Shaping a minibinder to the face of a four-helix bundle

A surface that mixes hydrocarbon with charge poses an awkward chemical problem, because a binder that covers the nonpolar parts may also strip water from the charged groups beside them. The site studied here, on a four-helix bundle protein from Bacillaceae, was such a surface, with leucine, isoleucine and valine lying among lysines, arginines and neutral amides.

Target sequence: MERLKDLYLRDVRRTTVYEKAIQLVVEVKEFTETLPWEEKDVIKNQIWKSITSVSANLSEGNGQMYYKKELQFLNIALGSAAETQTWFEISYRCGYIDEKTFENFDERLIEIRRMIIGMMKKIVQK

Starting binder, 88 residues: SEEAIRRFLLALLDIMEGGNPRQEAEVARRMADFLEALDDDDDDDDDDDLADFFGDDPDSFADFFAELAPYASADQLSLLADSFADLS

Computed backbone of the complex, before any changes:
Amino acid sequence: MERLKDLYLRDVRRTTVYEKAIQLVVEVKEFTETLPWEEKDVIKNQIWKSITSVSANLSEGNGQMYYKKELQFLNIALGSAAETQTWFEISYRCGYIDEKTFENFDERLIEIRRMIIGMMKKIVQK
Amino acid sequence: SEEAIRRFLLALLDIMEGGNPRQEAEVARRMADFLEALDDDDDDDDDDDLADFFGDDPDSFADFFAELAPYASADQLSLLADSFADLS
Repeated sequence: MERLKDLYLRDVRRTTVYEKAIQLVVEVKEFTETLPWEEKDVIKNQIWKSITSVSANLSEGNGQMYYKKELQFLNIALGSAAETQTWFEISYRCGYIDEKTFENFDERLIEIRRMIIGMMKKIVQK
Repeated sequence: SEEAIRRFLLALLDIMEGGNPRQEAEVARRMADFLEALDDDDDDDDDDDLADFFGDDPDSFADFFAELAPYASADQLSLLADSFADLS
């Protein structure tokens, strides 16, 4: 049945949350490359790990057959977004980034988290 | 039961939606523990896994609700308590 193949091949990469997460990964990478290397290197690596985990777990969740497994990956994506917000707050409080930069990334991460929660509620209600 | 699980998950998600991002992260961690308990067992009965997750100690349920109370409205806590009663 060609309809079933189309449903299986539905591309998560066209979803709004995925697009925003990938855009954020790119901008975070470009931004963190402008930071001095020395004492910030641990924070840069943690930011990179957590921000790329958001998009990776969105993709893995989309690949699951079972809704409880999909929820597990989406919940990991939420935690990764929250962790990224924590690293940016630490960076701001330590004076590594200014308030405008912190607020920009923080608000975009809030938006992504809200969208993920919305996806999870739709999954649970079905 | 499956419906009870869905109700409990929805109650947690409603609390997450209403909280600030830091408080959302705390609820998300609790949700991760719950979902792991449902997934890691070797049998088909999710109710047995939930008893293991909450333990035999009644105070563990009280601690769970106490951790969520700062993030939740009275209506959200009622929904959570009702869904918990259906799980147990």

At the outset, the binder's first helix lay mainly along target residues I117 to Q125, and its second ran from target R113 past N75 to K68. Each variant was built on the best design so far and compared with it. All structures, and every gain, loss or tie described below, were estimated by computation and not measured.

The first variant was I5W+L10Q+D14E+M31T. Binder L10 had rested against target K121 and Q125, D14 had formed a salt bridge with K121, M31 had touched target N75, and I5 had only grazed target Y67 and K68. Computed binding went down sharply, and no reliable pose emerged. Making the L10 contact polar may have contributed, although any of the edits could have been responsible.

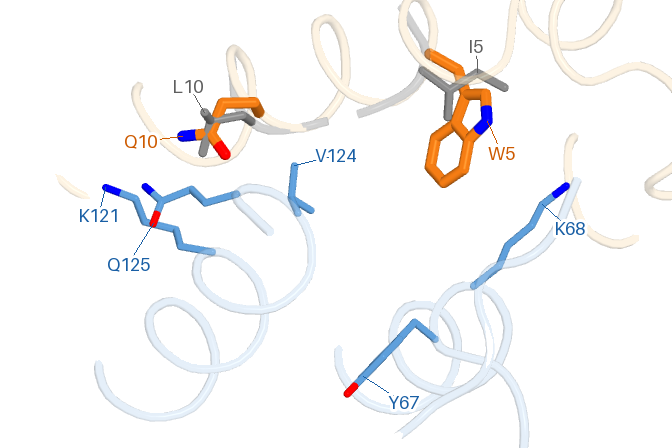
L10Q and I5W near target Y67, K68, K121, V124 and Q125, with old side chains gray, new ones orange and target residues blue. Each close-up shows one of several predicted models, with close polar atoms joined by dashes; the text counts only contacts that most of the models share.

R6F+L10W+E17P again replaced L10, together with R6, which hydrogen-bonded to the target backbone at V124 and K126, and E17, which met target I117 and paired with K121. The predicted effect was strongly negative, leaving the binder without a credible placement. Proline cannot donate a helical hydrogen bond and tryptophan needs much more room than leucine, so either might have disturbed the first helix.

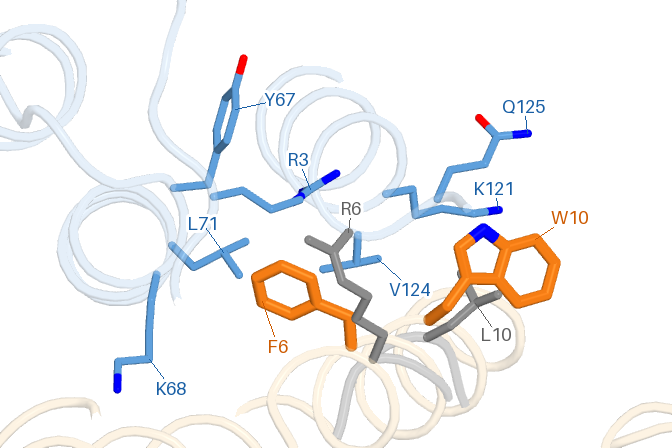
R6F and L10W beside target Y67, K121, V124 and Q125.

In E17D+A25Q+D39V, the same glutamate was shortened. Binder A25 had scarcely reached target A82 and R113, while D39 had paired with target K69 and lain against Q72. The modelled interface improved, and this became the best design so far. D17 kept the glutamate's contacts, Q25 reached A82, and V39 settled against target K68, K69 and Q72. Salt bridges from D39, and from binder D46 to K68, disappeared, suggesting that added packing, including valine against the lysines' hydrocarbon stems, could outweigh some charge pairing.

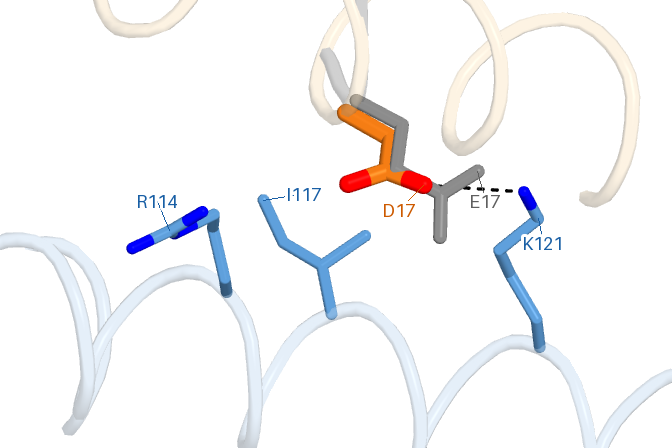
E17D with target R114, I117 and K121.

G19A+E24A+E36Q altered a loop glycine with no steady target contact, a glutamate that lay on target I117 and paired with R113, and another that just brushed target Q72. It outperformed its parent in silico, and all three edits were carried forward. The A19 backbone hydrogen-bonded to R113, as did that of binder M16, and Q36 hydrogen-bonded to Q72. Binder L10 gained target V124, while binder E2 lost target Y67 and K68. Trimming E24 may have freed R113 to engage the backbone, though that edit was not isolated.

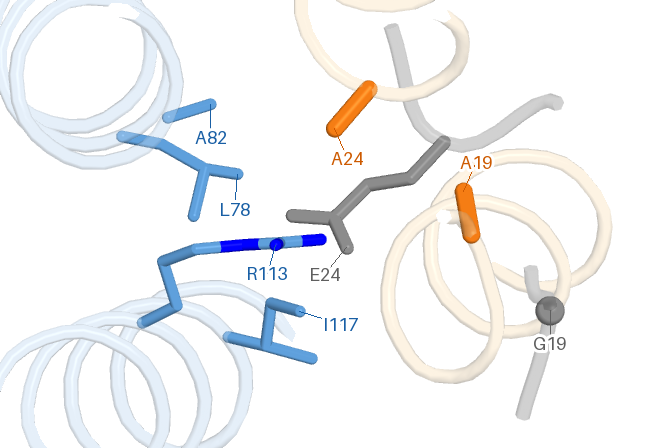
E24A and G19A near target L78, A82, R113 and I117.

Next came N20K+P21N+A24T. Binder P21 had sat against target A82 and Q85, whereas N20 and A24 had made only glancing contact around target R113. Computed binding went down, and the edits were dropped. N21 added a hydrogen bond to target T86 and T24 one to R113, while the M16 backbone bond and the V39 contact with target Q72 vanished. These exchanges did not clearly explain the decline.

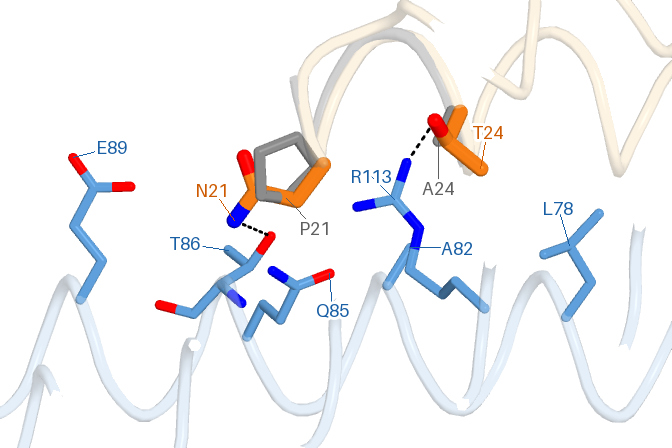
P21N and A24T among target L78, A82, Q85, T86 and R113.

M16A+A28T+D42G+D63V replaced the methionine lying on target L78, an alanine whose backbone bonded to target N75, an aspartate paired with target K68, and an aspartate outside the interface. The set was predicted to be tolerated but was not kept. Both backbone bonds survived, and T28 spread onto target N75, L78 and G79, perhaps offsetting the lost methionine packing and salt bridge.

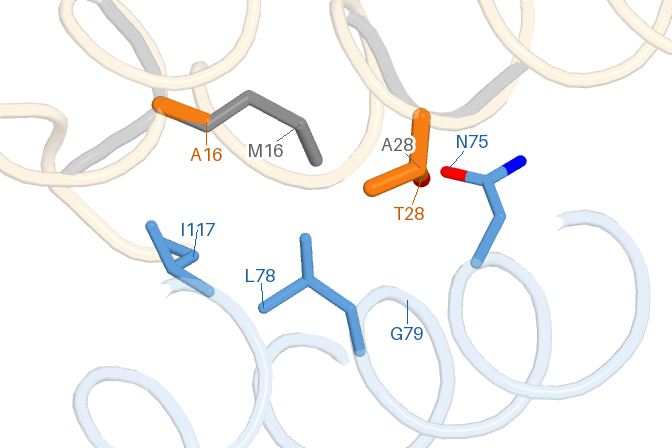
A28T and M16A beside target N75, L78, G79 and I117.

M16I+A32K+Q36K revisited that methionine, along with A32, at the fringe of target N75, and Q36, the hydrogen-bond partner of target Q72. The predicted effect was neutral, so the best design so far stood. I16 covered target L78 and I117, while both lysines hardly engaged the target. Isoleucine apparently served as a nonpolar substitute, and the Q36 bond seemed dispensable in this combination.

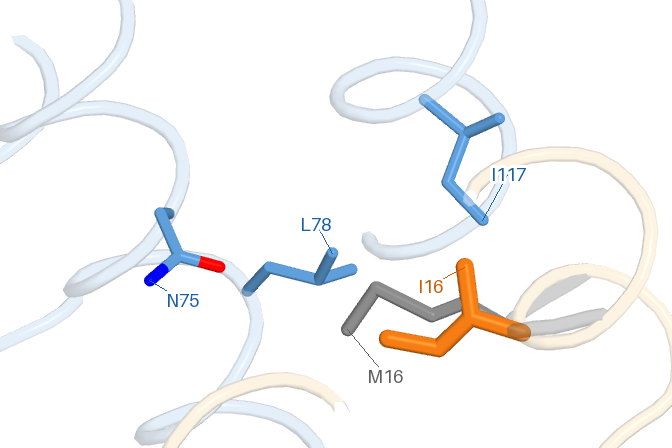
M16I with target N75, L78 and I117.

L10E+M16L+R22S changed the leucine now nestled against target K121, V124 and Q125, the methionine on target L78, and an arginine just reaching target T86. This was predicted to be highly damaging, and no trustworthy complex was obtained. Since alanine and isoleucine had been accepted at binder position 16, suspicion fell on L10E, which put a charge into a largely hydrocarbon contact.

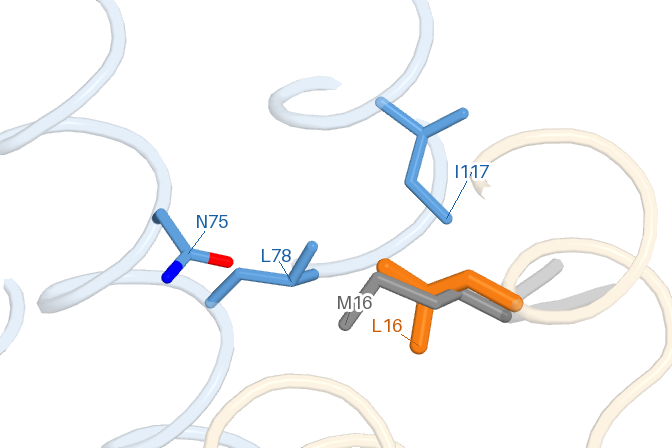
M16L, superimposed on the earlier design's pose, near target N75, L78 and I117.

In P21A+R30F+A32G+L79E, only binder P21 had substantial contacts, with target A82 and Q85. A32 skimmed target N75, and R30 and L79 had no steady partner on the target. Computed binding went up, making this the best design so far. A21 retained Q85, binder M16 gained target I117, and F30 and E79 stayed out of contact. Such small differences left the gain largely unexplained, although the binder's helices may have settled differently.

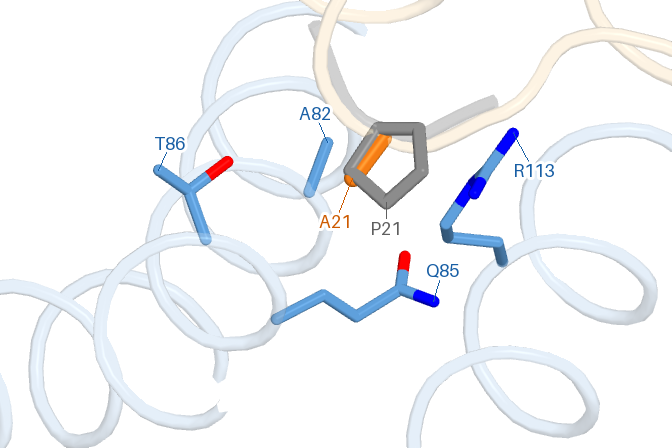
P21A near target A82, Q85, T86 and R113.

L9H+L13E+D17N ran along the first helix, where L9 lay on target V124, L13 on target I117, M120 and K121, and D17 by now paired with target R114 while touching I117. The modelled interface deteriorated severely, to the point that its geometry was uncertain. The likeliest reason was that polar groups, especially glutamate, would lose water against this nonpolar patch with little in return.

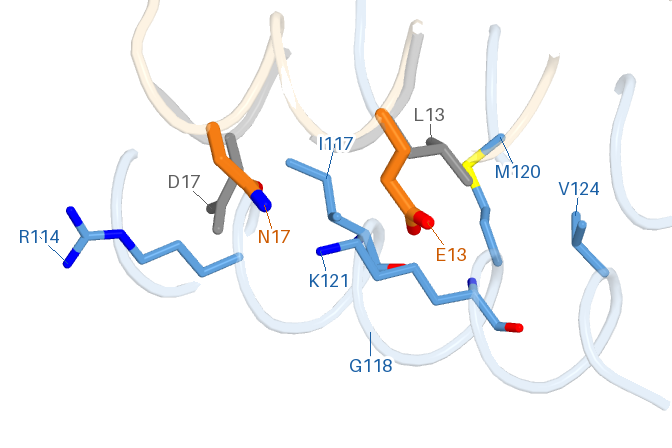
D17N and L13E, superimposed on the earlier design's pose, with target R114, I117, M120, K121 and V124.

L13W+R22M+A28Y+M31V enlarged the same L13 and changed R22, near target T86, as well as A28 and M31, both on target N75. The variant underperformed by a wide margin in silico. W13 reached out to target L71 and V124, and Y28 covered target L78, G79 and A82 and bonded to R113. However, binder L9 lost V124, and M16 lost L78 and I117. The large rings probably displaced their neighbours, so their extra contacts came at a price.

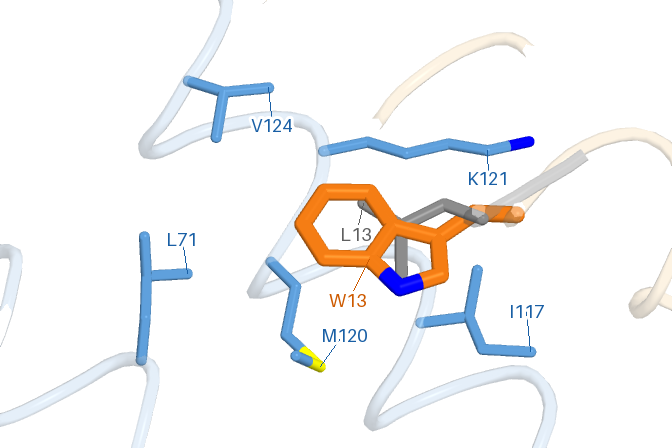
L13W among target L71, I117, M120, K121 and V124.

Of the residues changed in I5L+R22K+L35N, binder L35 lay across target L71, Q72 and N75, while I5 and R22 were marginal to target M1 and T86. Computed binding fell steeply. N35 made little contact, binder M31 left N75, and binder D42 lost its salt bridge with target K68. Leucine at position 35 thus appeared to hold this part of the second helix against the target.

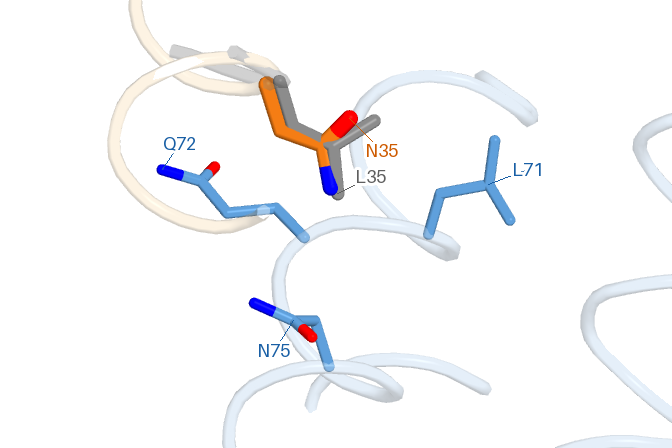
L35N facing target L71, Q72 and N75.

R6F+A28V+M31Q replaced an arginine that bonded to the backbone of target V124 but sat near the like charge of target R3, plus A28 and M31 on target N75. Computed binding was essentially unchanged, and the edits were set aside. F6 rested on R3 and V124, V28 reached target L78 and G79, and Q31 hydrogen-bonded to N75. These gains may have balanced the lost backbone bonds of binder R6 and M16. The result also made R6F a less likely culprit in the second variant.

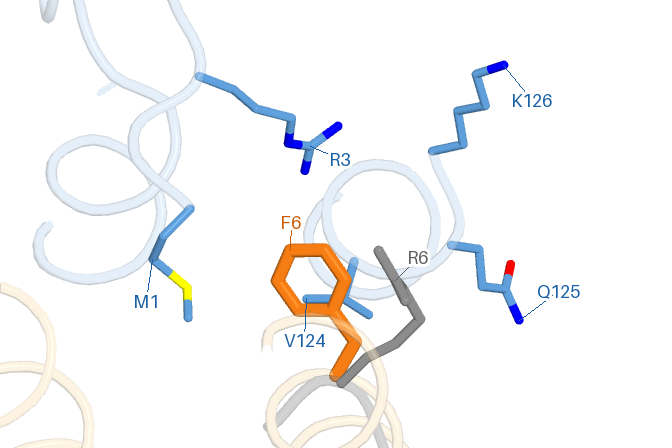
R6F beside target R3, V124, Q125 and K126.

R6L+L9K+V39I altered both R6 and L9, which shared target V124, and the valine lying on target K68 and Q72. The predicted effect was markedly negative, with no dependable binding mode. L9K was the leading suspect, since it placed a positive charge against a valine, on a face already rich in basic residues.

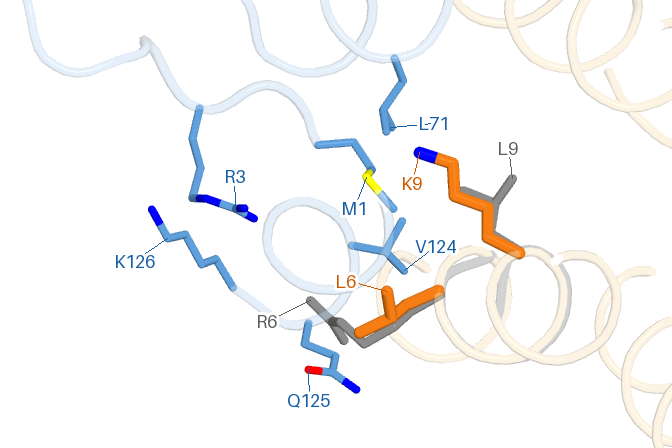
R6L and L9K, superimposed on the earlier design's pose, near target R3, L71 and V124.

R6Y+A24R+V39A changed the same arginine and valine, together with A24, which lay just within reach of target A82 and R113. Computed binding dropped greatly, and the pose could not be established. Arginine at binder position 24 might have been repelled by R113, and alanine at 39 would have offered target K68 and Q72 less surface, but these effects could not be separated.

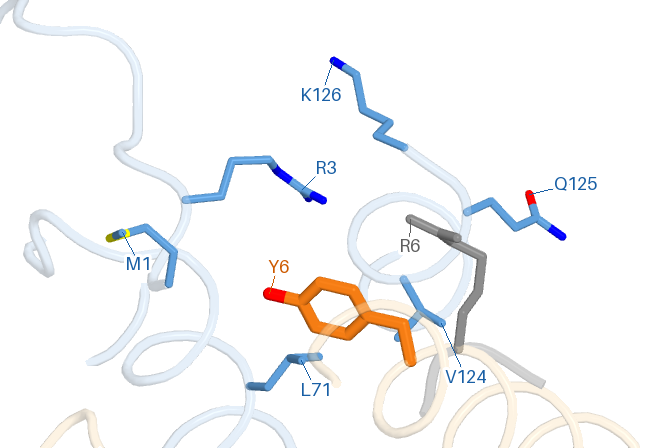
R6Y with target R3, L71, V124 and K126.

R6Q+L9K+L13Q+R22K substituted the residues on target V124, the leucine on target I117, M120 and K121, and the peripheral R22. The combination was predicted to be very damaging and gave no convincing arrangement of the chains. Both leucines had become polar, which plausibly left the target's nonpolar patch without a matching surface.

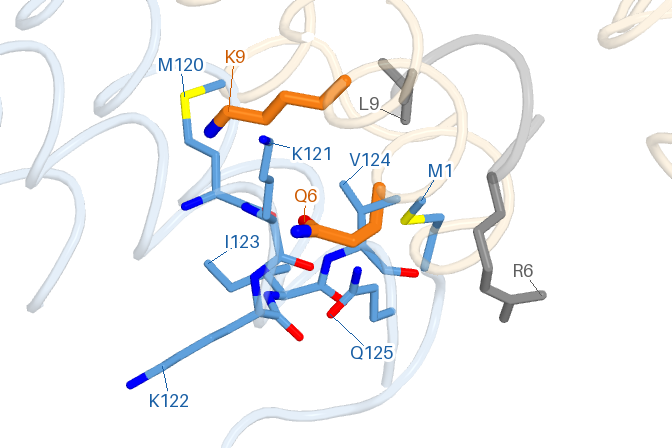
R6Q and L9K near target M120, K121, V124 and Q125.

L13F+M16A+L35E acted on both helices, where L13 and M16 had shared target I117, M16 had covered target L78, and L35 had spanned target L71, Q72 and N75. The modelled interface deteriorated. F13 touched target M120, K121 and V124 but not I117, A16 kept only its backbone bond, and E35 lost Q72. Uncovering I117 and putting a charge against L71 were both plausible costs.

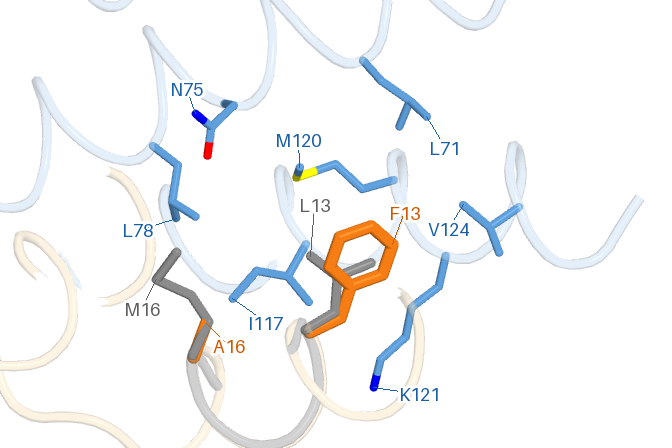
L13F and M16A among target L78, I117, M120, K121 and V124.

N20S+A24E+Q25A restored the starting residues at binder positions 24 and 25. N20 and A24 had lightly touched target R113, and Q25 had lain on target A82 and E83 and bonded to T86. The variant matched its parent in silico and was not adopted. E24 regained its salt bridge with R113, and binder E2 returned to target Y67 and K68, but the Q25 bond and the backbone bonds of M16 and A19 were lost. This suggested two comparable ways of satisfying R113.

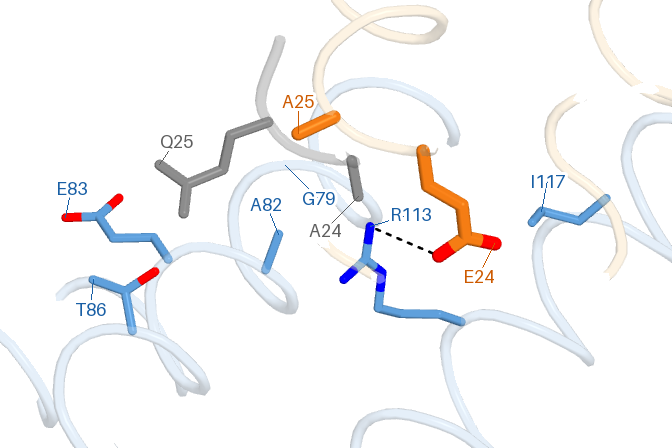
Q25A and A24E near target A82, E83, T86, R113 and I117.

The best design overall therefore combined E17D+A25Q+D39V, G19A+E24A+E36Q and P21A+R30F+A32G+L79E. Its computed binding was far above that of the start, and its interface was modelled with confidence.

Final binder: SEEAIRRFLLALLDIMDGANARQAQEVARFMGDFLQALVDDDDDDDDDDLADFFGDDPDSFADFFAELAPYASADQLSELADSFADLS

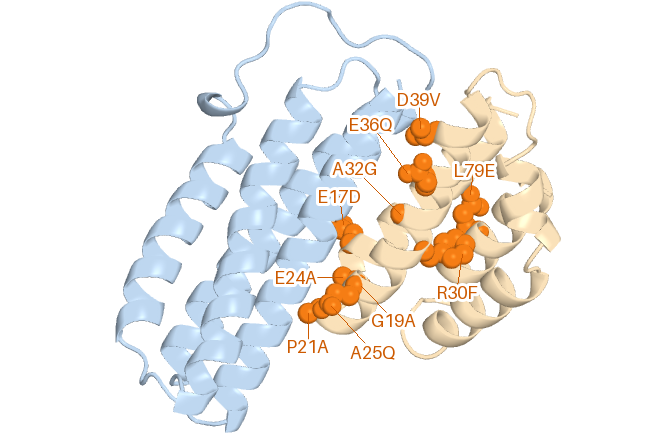
The whole final complex, with the target pale blue, the binder pale orange and side chains that differ from the start shown as orange spheres.

Because edits always came in groups, the preferences at single positions remained inferences. The predictions chiefly favored leucines at binder positions 9, 10 and 13, covering target I117, M120, V124 and the stem of K121, and another at 35, against target L71, Q72 and N75. Every variant that replaced one of these fared worse, whether with a polar, charged or aromatic residue.

Around this core, the favored design had acids at binder positions 14 and 17 for target K121 and R114, a nonpolar residue at 16 over target L78, and valine at 39 against target K68 and Q72. Target R113 accepted either backbone hydrogen bonds or a glutamate at binder position 24. There was latitude for arginine or phenylalanine at 6, alanine, threonine or valine at 28, and methionine or glutamine at 31. The predictions argued against making the leucine contacts polar or crowding them with large rings, and more tentatively against proline within the first helix or a positive charge facing R113.